# Substitutions in a nanobody against a DUF3024 protein

The target is a DUF3024 domain-containing protein from Betaproteobacteria.

Target sequence: MLHIELKEQIETTFDNTQVVSVTLCRDALELNLANGVEMVLRIVSPTEYAMNWRWGDAAQMSIDTAPVHKSLKTFPNHFHTVDGKVVDDPVTEIGAEPWRNVRTLIERLLAQPMLG

Starting nanobody, numbered sequentially rather than by an antibody scheme: QVQLVESGGGLVQPGGSLRLSCAASGFTFRREDMNWVRQPPGKGLEWVSDIKAKDGKTTYADSVEGRFTIIRDNDKKMVYLQMTSLKTEDTAVYYCARGWGSYSAYYRLLGILYEGQGTQVTVSS

Backbone model:
Amino acid sequence: MLHIELKEQIETTFDNTQVVSVTLCRDALELNLANGVEMVLRIVSPTEYAMNWRWGDAAQMSIDTAPVHKSLKTFPNHFHTVDGKVVDDPVTEIGAEPWRNVRTLIERLLAQPMLG
Amino acid sequence: QVQLVESGGGLVQPGGSLRLSCAASGFTFRREDMNWVRQPPGKGLEWVSDIKAKDGKTTYADSVEGRFTIIRDNDKKMVYLQMTSLKTEDTAVYYCARGWGSYSAYYRLLGILYEGQGTQVTVSS
Repeated sequence: MLHIELKEQIETTFDNTQVVSVTLCRDALELNLANGVEMVLRIVSPTEYAMNWRWGDAAQMSIDTAPVHKSLKTFPNHFHTVDGKVVDDPVTEIGAEPWRNVRTLIERLLAQPMLG
Repeated sequence: QVQLVESGGGLVQPGGSLRLSCAASGFTFRREDMNWVRQPPGKGLEWVSDIKAKDGKTTYADSVEGRFTIIRDNDKKMVYLQMTSLKTEDTAVYYCARGWGSYSAYYRLLGILYEGQGTQVTVSS
């Protein structure tokens, strides 16, 4: 349900020069961006999600809400950088409408595949 | 067009062995971490094991460590799960999955994509 709605929102917001494909795979969305970013989104609720991506041969990156990094300012959500560090989430606002977070991440990754 | 086809399940007595197979197509197999996950009767999915694309390193859920072995064959695009010392608690539908593994054990399933029908393993005395 939520992923079906998100898929439709992605398809209506971005054209194929931005998002090449979005595919529902059971309980996740798989996206291919035009710049070569590959994403997997699994959104359970506004407060429980994992947004994973990679670009070329670089290591996988992610933003997720696992409540295990209690020292971070943005706890529980956090960003796993390409070089394996865990830092504050620079993109999503936990509790916000899922489409807002998904749209913002796609827009950021279209411009900066590694967020920095 | 991604396909993962599981096979090799069946009925087996406790203490027995089975080898599950997974045939993969429609994606760049050698670049993907591969996983086994399972769904026991009336329960949610549980992560079982993975094998890393980069270095072939394997990890296992505590409940199966020492009894199960995950194996990949990049040439044949196959993943296997060798199961030994089977217990009634291992009864489940087993799914092969490709996955961009989560960095958190809390959400290990959140980065995993499974597409197949699964294969039933029943361990019954």

Every structure and change in binding here is computed, not measured.

## Round 1

In the presence of Y106D+Y107F+L109T, predicted binding appears diminished. Binder Y106 rests on target loop residues A66 and P67, Y107 hydrogen bonds to target T65, and L109 makes a backbone hydrogen bond to target R42. The variant has no reliable pose, but losing the ring at 106 or the hydroxyl at 107 could loosen the grip on that loop. The starting nanobody remains the working design.

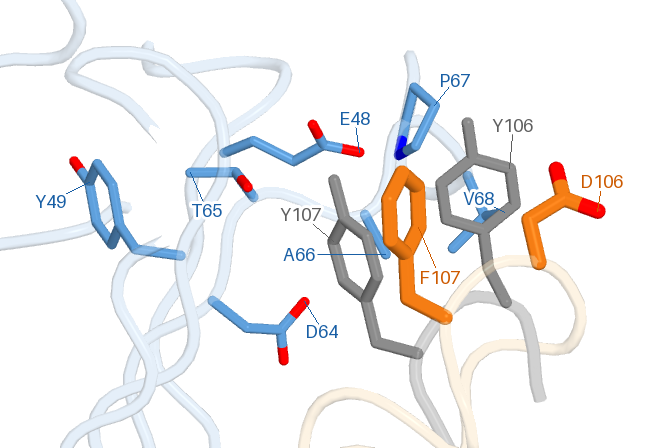
Y107F and Y106D near target D64, T65, A66 and P67, with old side chains gray, new ones orange and target residues blue. These views use one predicted model apiece and draw its polar contacts as dashes; the description keeps to bonds found in a majority of the models.

## Round 2

In the W100F+G101D+L110Y variant, the binder's modelled hold is stronger. F100 keeps most of the tryptophan's seat, including target strand residues V40, N52, W53 and R54, and D101 retains the backbone bond to target Q60. Y110 covers target R42 and A50 as leucine did, but also reaches V44 and hydrogen bonds to E48. That longer, polar-tipped side chain may explain the gain, though it is not tested alone. All three enter the working design.

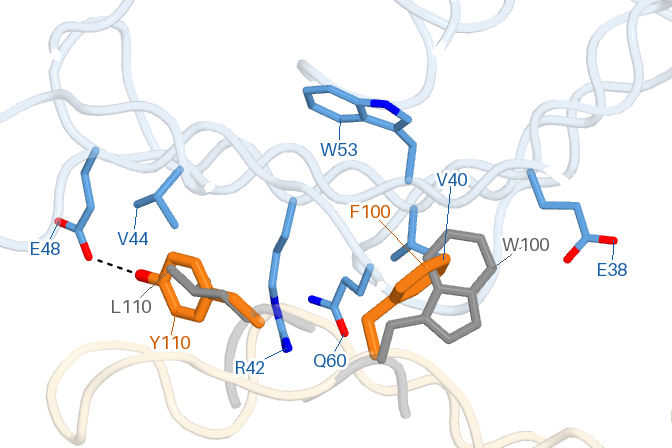
W100F and L110Y with target V40, R42, V44, E48 and W53.

## Round 3

Following S104D+Y106P+I112L, predicted affinity increases relative to the working design. Where serine only grazed the target, D104 sits against its A66 and V68 and hydrogen bonds to its H69, H78 and H80. Histidines can donate hydrogen bonds to a carboxylate, which plausibly outweighs repulsion from nearby target D64. P106 keeps contact with target V68, and L112 makes a backbone bond to target R42. All three are carried forward.

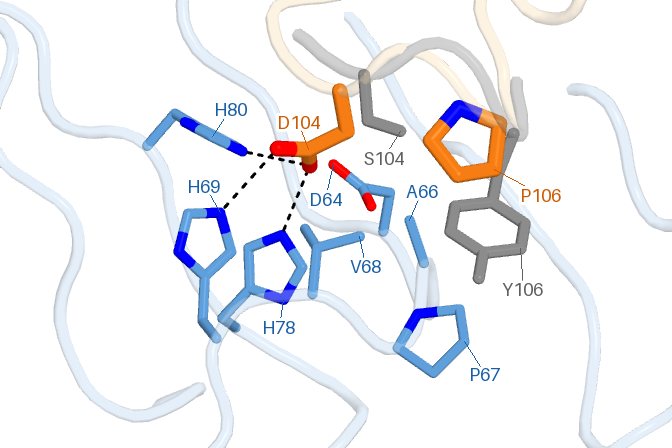
S104D and Y106P with target D64, V68, H69, H78 and H80.

## Round 4

For E32Y+Y114Q, the computed call on binding is strongly unfavorable, and neither is kept. Binder E32, in CDR1, forms a salt bridge with target R54, while the Y114 ring lies against target R26. Removing the charge and the ring may cost both interactions, although the new complex cannot be modelled with confidence.

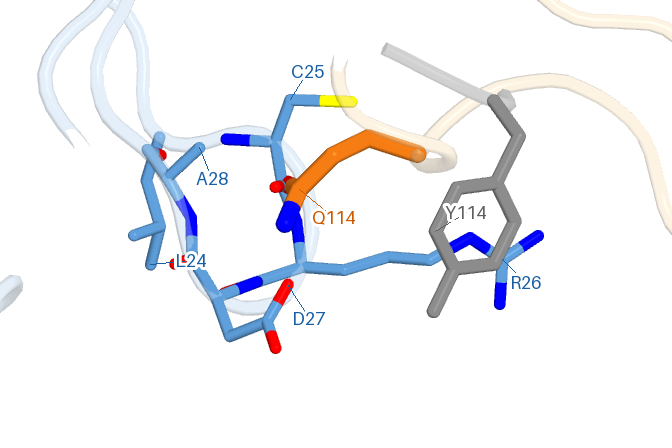
Y114Q laid onto the earlier design's pose, near target C25, R26 and D27.

## Round 5

R98E+Y103V+L113V against this target: strongly unfavorable in the prediction, so the working design stands. Binder R98 pairs with target E30, and a glutamate there would presumably be repelled. The valines also shorten side chains that reach target Q60 and H80 (from 103) and target C25, E30 and V40 (from 113). No dependable pose confirms either explanation.

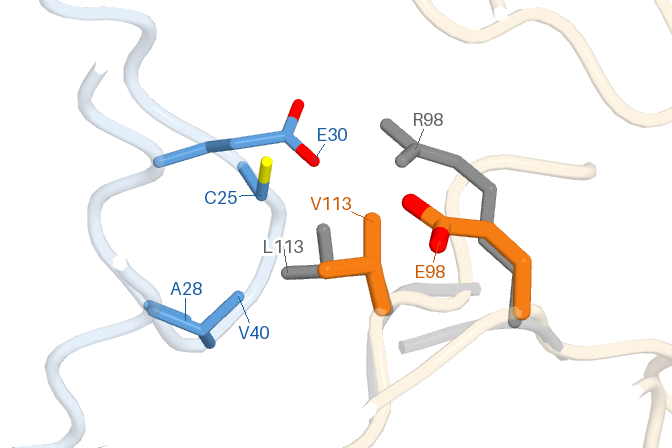
L113V and R98E with target C25, A28, E30 and V40.

## Round 6

P106G+L109Q+Y110K greatly weakens predicted affinity and is dropped. The variant's placement is uncertain. Lysine replaces a ring lying against target R42 with a like charge, and glycine may loosen the backbone where proline meets target V68. Binder L109 has little contact to lose.

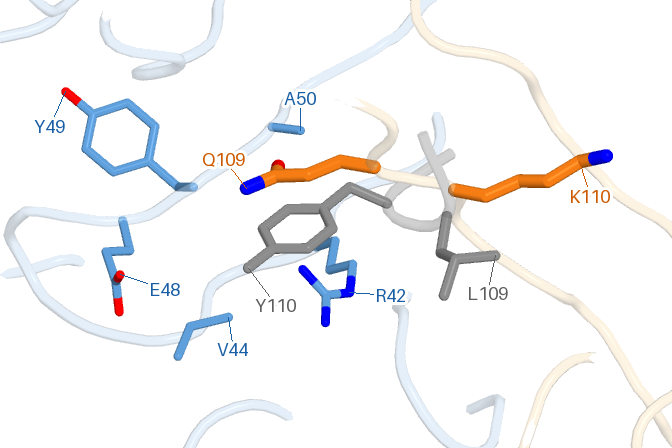
Y110K and L109Q with target R42, V44, E48 and A50.

## Round 7

With R31Y+Y110R+G111Y present, modelled binding appears sharply diminished, and the set is discarded. Tyrosine cannot keep binder R31's salt bridge to target E38, and arginine at 110 would put positive charge beside target R42. Binder G111 skims target V40 and N52, where a ring may not fit. Without a trustworthy pose, these remain inferences.

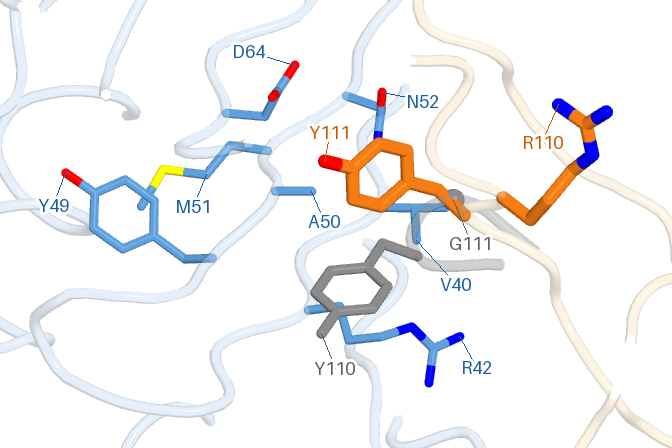
Y110R and G111Y overlaid on the earlier design's pose, near target V40, R42, A50 and N52.

## Round 8

In the Y107F+L113V variant, the predicted hold is weaker, so neither is adopted. F107 still lies against target E48, D64, T65 and A66, but loses the hydrogen bond to T65. V113 keeps target C25 and V40 while falling short of E30. Either the hydroxyl or leucine's reach, or both, seems to matter.

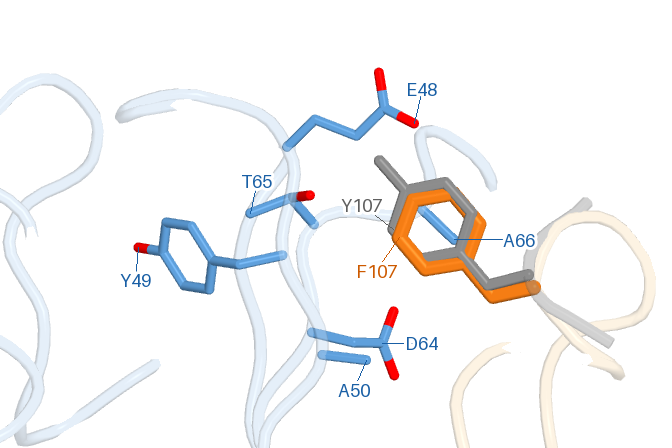
Y107F with target E48, D64, T65 and A66.

## Round 9

After R31Y+E32K+Y110D, computed affinity falls far below that of the working design, which stays. The substitutions remove the charges behind both CDR1 salt bridges, to target E38 and R54, and aspartate is probably too short to span the target strands as Y110 does. The model settles on no clear binding mode.

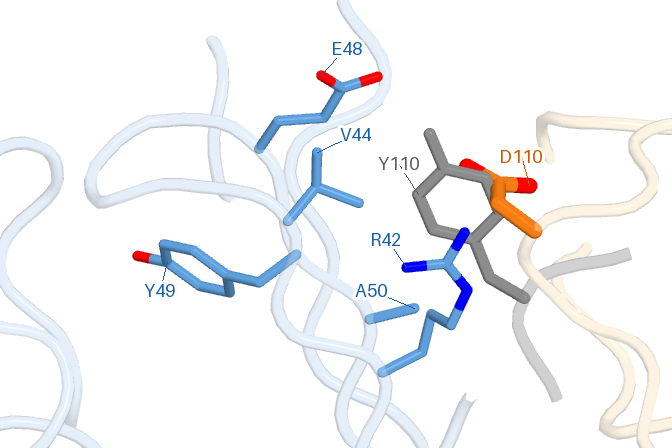
Y110D with target R42, V44, E48 and A50.

## Round 10

The call on F100W+Y103G+L112I is strongly unfavorable for predicted binding, and none is retained. W100 gains target E38 but loses W53, and I112 keeps the backbone bond to target R42. G103 gives up target Q60 and only brushes H80. That is the clearest loss of contact, though the two reversions may contribute.

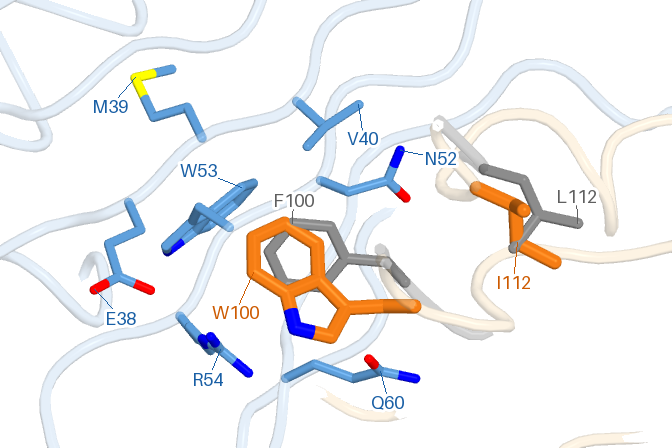
F100W and L112I with target E38, V40, N52, W53 and R54.

## Round 11

R98M+Y103R+G111F against the target: a large predicted loss, so the working design is unchanged. Methionine cannot form the salt bridge to target E30, arginine changes the chemistry facing target H80, and phenylalanine could crowd target V40 and N52. The pose is too uncertain to separate these effects.

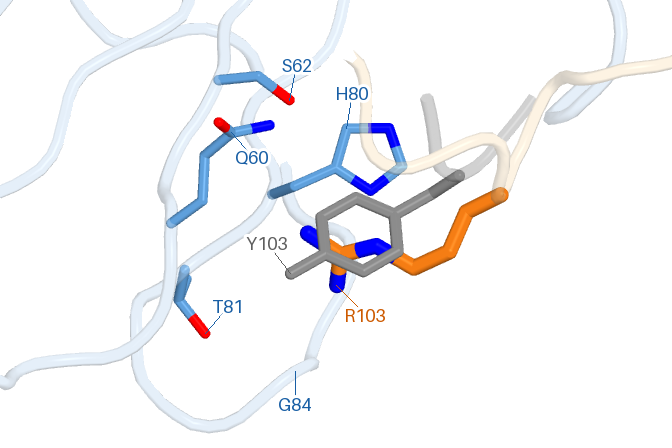
Y103R with target Q60, S62 and H80.

## Round 12

Y110F+L113Y severely weakens expected affinity and is set aside. Phenylalanine lacks the hydroxyl for bonding to target E48, while tyrosine may be too bulky for leucine's place against target C25, E30 and V40. No convincing complex emerges to show which matters more.

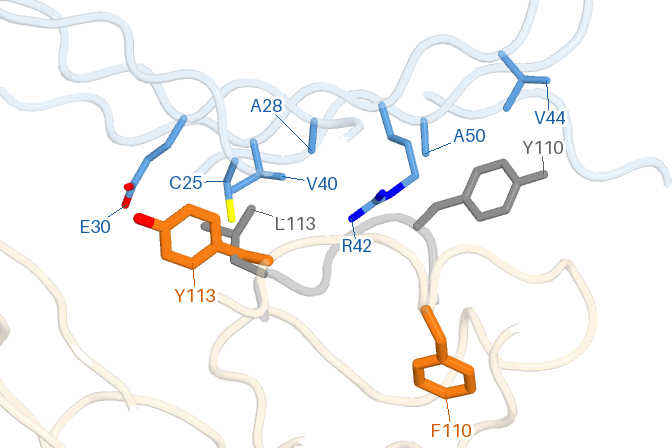
Y110F and L113Y placed on the earlier design's pose, near target C25, E30, V40, R42 and V44.

## Round 13

In the presence of E32Y+Y103P, predicted binding appears essentially unaffected, and the pair is not taken up. Y32 loses the salt bridge to target R54, and P103 loses target Q60 while staying against H80. Possible compensations are relief of the repulsion between binder E32 and target E38, and a backbone bond gained between binder R31 and target R54.

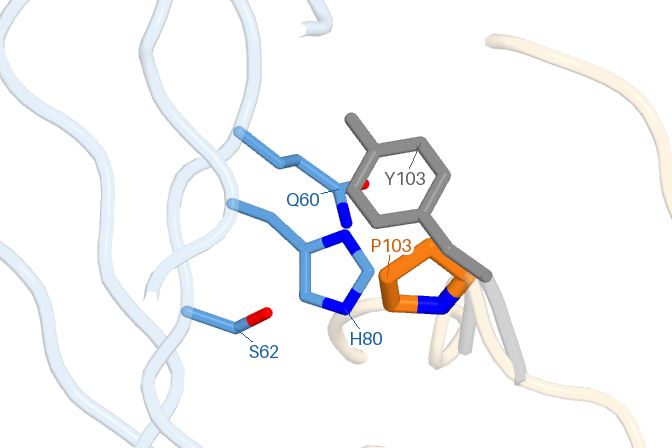
Y103P with target Q60, S62 and H80.

## Round 14

In the R98A+Y103H+Y114Q variant, the computed hold is much weaker, and nothing carries forward. Alanine removes the charge paired with target E30, glutamine removes the ring against target R26, and histidine may not reach the backbone of target Q60. The actual contacts are unresolved.

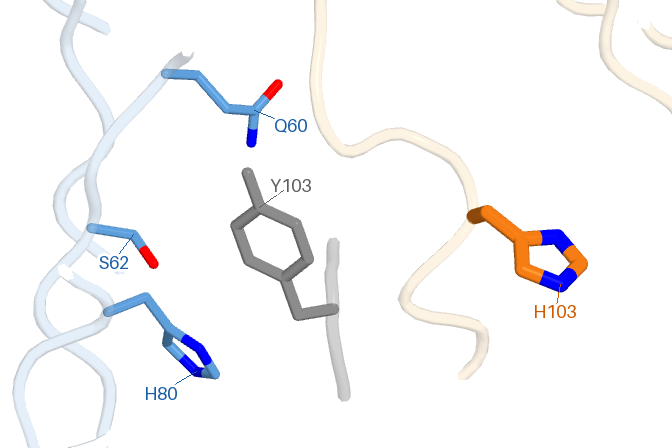
Y103H superimposed on the earlier design's pose, near target Q60, S62 and H80.

## Round 15

Following E32L+G99T, predicted affinity decreases steeply from the working design, which is retained. Leucine cannot pair with target R54, yet that bridge was lost at no net cost in round 13. Binder G99 hardly meets target R54, so contacts explain little, and the variant lacks a firm pose. Threonine might disturb a backbone shape that glycine allows.

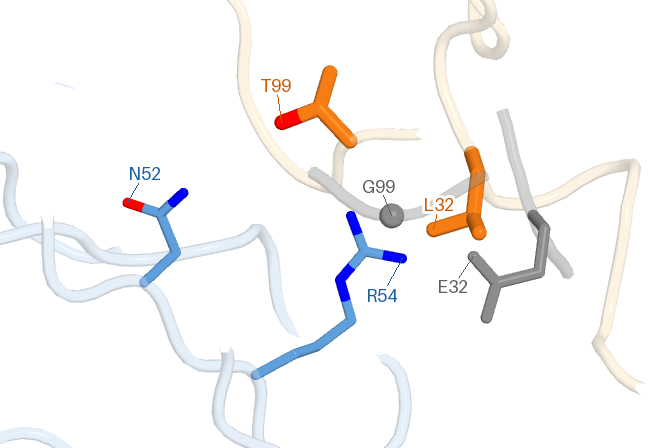
E32L and G99T with target N52 and R54.

## Round 16

For D101T+Y103P, the computed call on binding is favorable, and both join the working design. T101 keeps the backbone bond to target Q60, while P103 rests on target H80 and gives up the tyrosine's contacts with Q60. No new contact explains the gain. Removing a charge at 101 or stiffening the backbone at 103 may help, although Y103P brought no net benefit alongside E32Y.

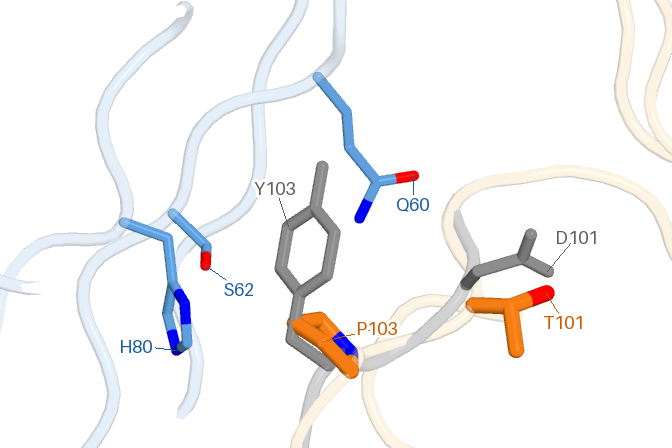
Y103P and D101T with target Q60, S62 and H80.

## Round 17

E32W+R98D against the target: strongly unfavorable as modelled, so both are rejected. W32 lies against target E38 and R54 but forms no salt bridge. D98 makes no lasting contact, presumably repelled by target E30, and binder L113 loses touch with that glutamate too.

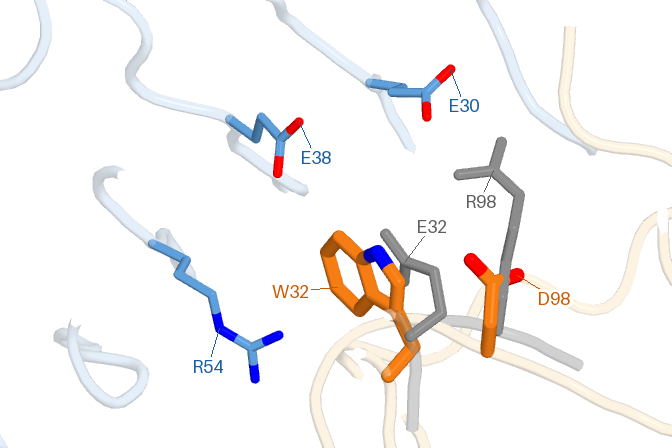
E32W and R98D with target E30, E38 and R54.

## Round 18

E32Y+F100Q+L109D greatly weakens predicted affinity and is not kept. E32Y was tolerated in round 13, which casts suspicion on the other two. Glutamine removes the ring seated on target V40, N52, W53 and R54, while aspartate adds charge where leucine only grazes target R42. The variant cannot be placed reliably.

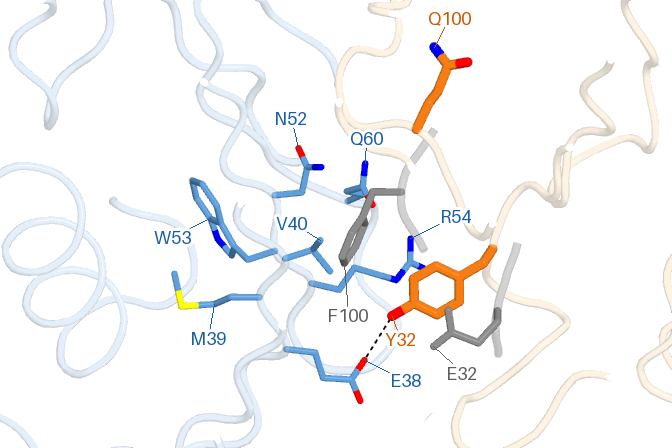
F100Q and E32Y with target E38, V40, N52, W53 and R54.

## What this target wants from a binder

The best design is the one from round 16, carrying W100F+G101T+Y103P+S104D+Y106P+L110Y+I112L relative to the start. It is predicted to bind far better than the starting nanobody, with a confidently modelled interface.

Final sequence: QVQLVESGGGLVQPGGSLRLSCAASGFTFRREDMNWVRQPPGKGLEWVSDIKAKDGKTTYADSVEGRFTIIRDNDKKMVYLQMTSLKTEDTAVYYCARGFTSPDAPYRLYGLLYEGQGTQVTVSS

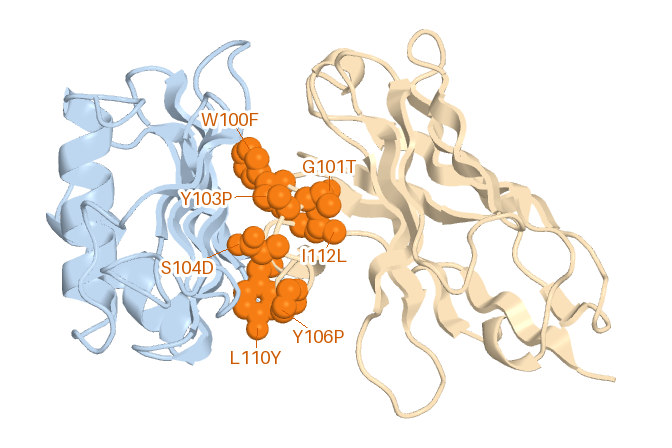
The final complex, with the target pale blue, the binder pale orange and side chains that differ from the start as orange spheres.

Along the target's strands, the predictions favor a binder with phenylalanine at 100, leucine at 113 and a tyrosine at 110 that covers target R42 and bonds to E48. They also favor arginine at 98 opposite target E30, since every variant replacing it fares far worse.

Around the target's loops, they favor aspartate at 104 facing the three histidines, tyrosine at 107 bonding to target T65, and tyrosine at 114 against target R26. Proline suits binder positions 103 and 106, while 101, 112 and 116 contribute backbone hydrogen bonds. CDR1 adds salt bridges through R31 and E32, though the latter is dispensable in one combination.

The predictions argue against acid at binder position 98, charge at 110, losing the ring at 100, glycine at 103, bulk at 111 and resizing 113. Because the substitutions all come in groups, each preference is inferred from combinations.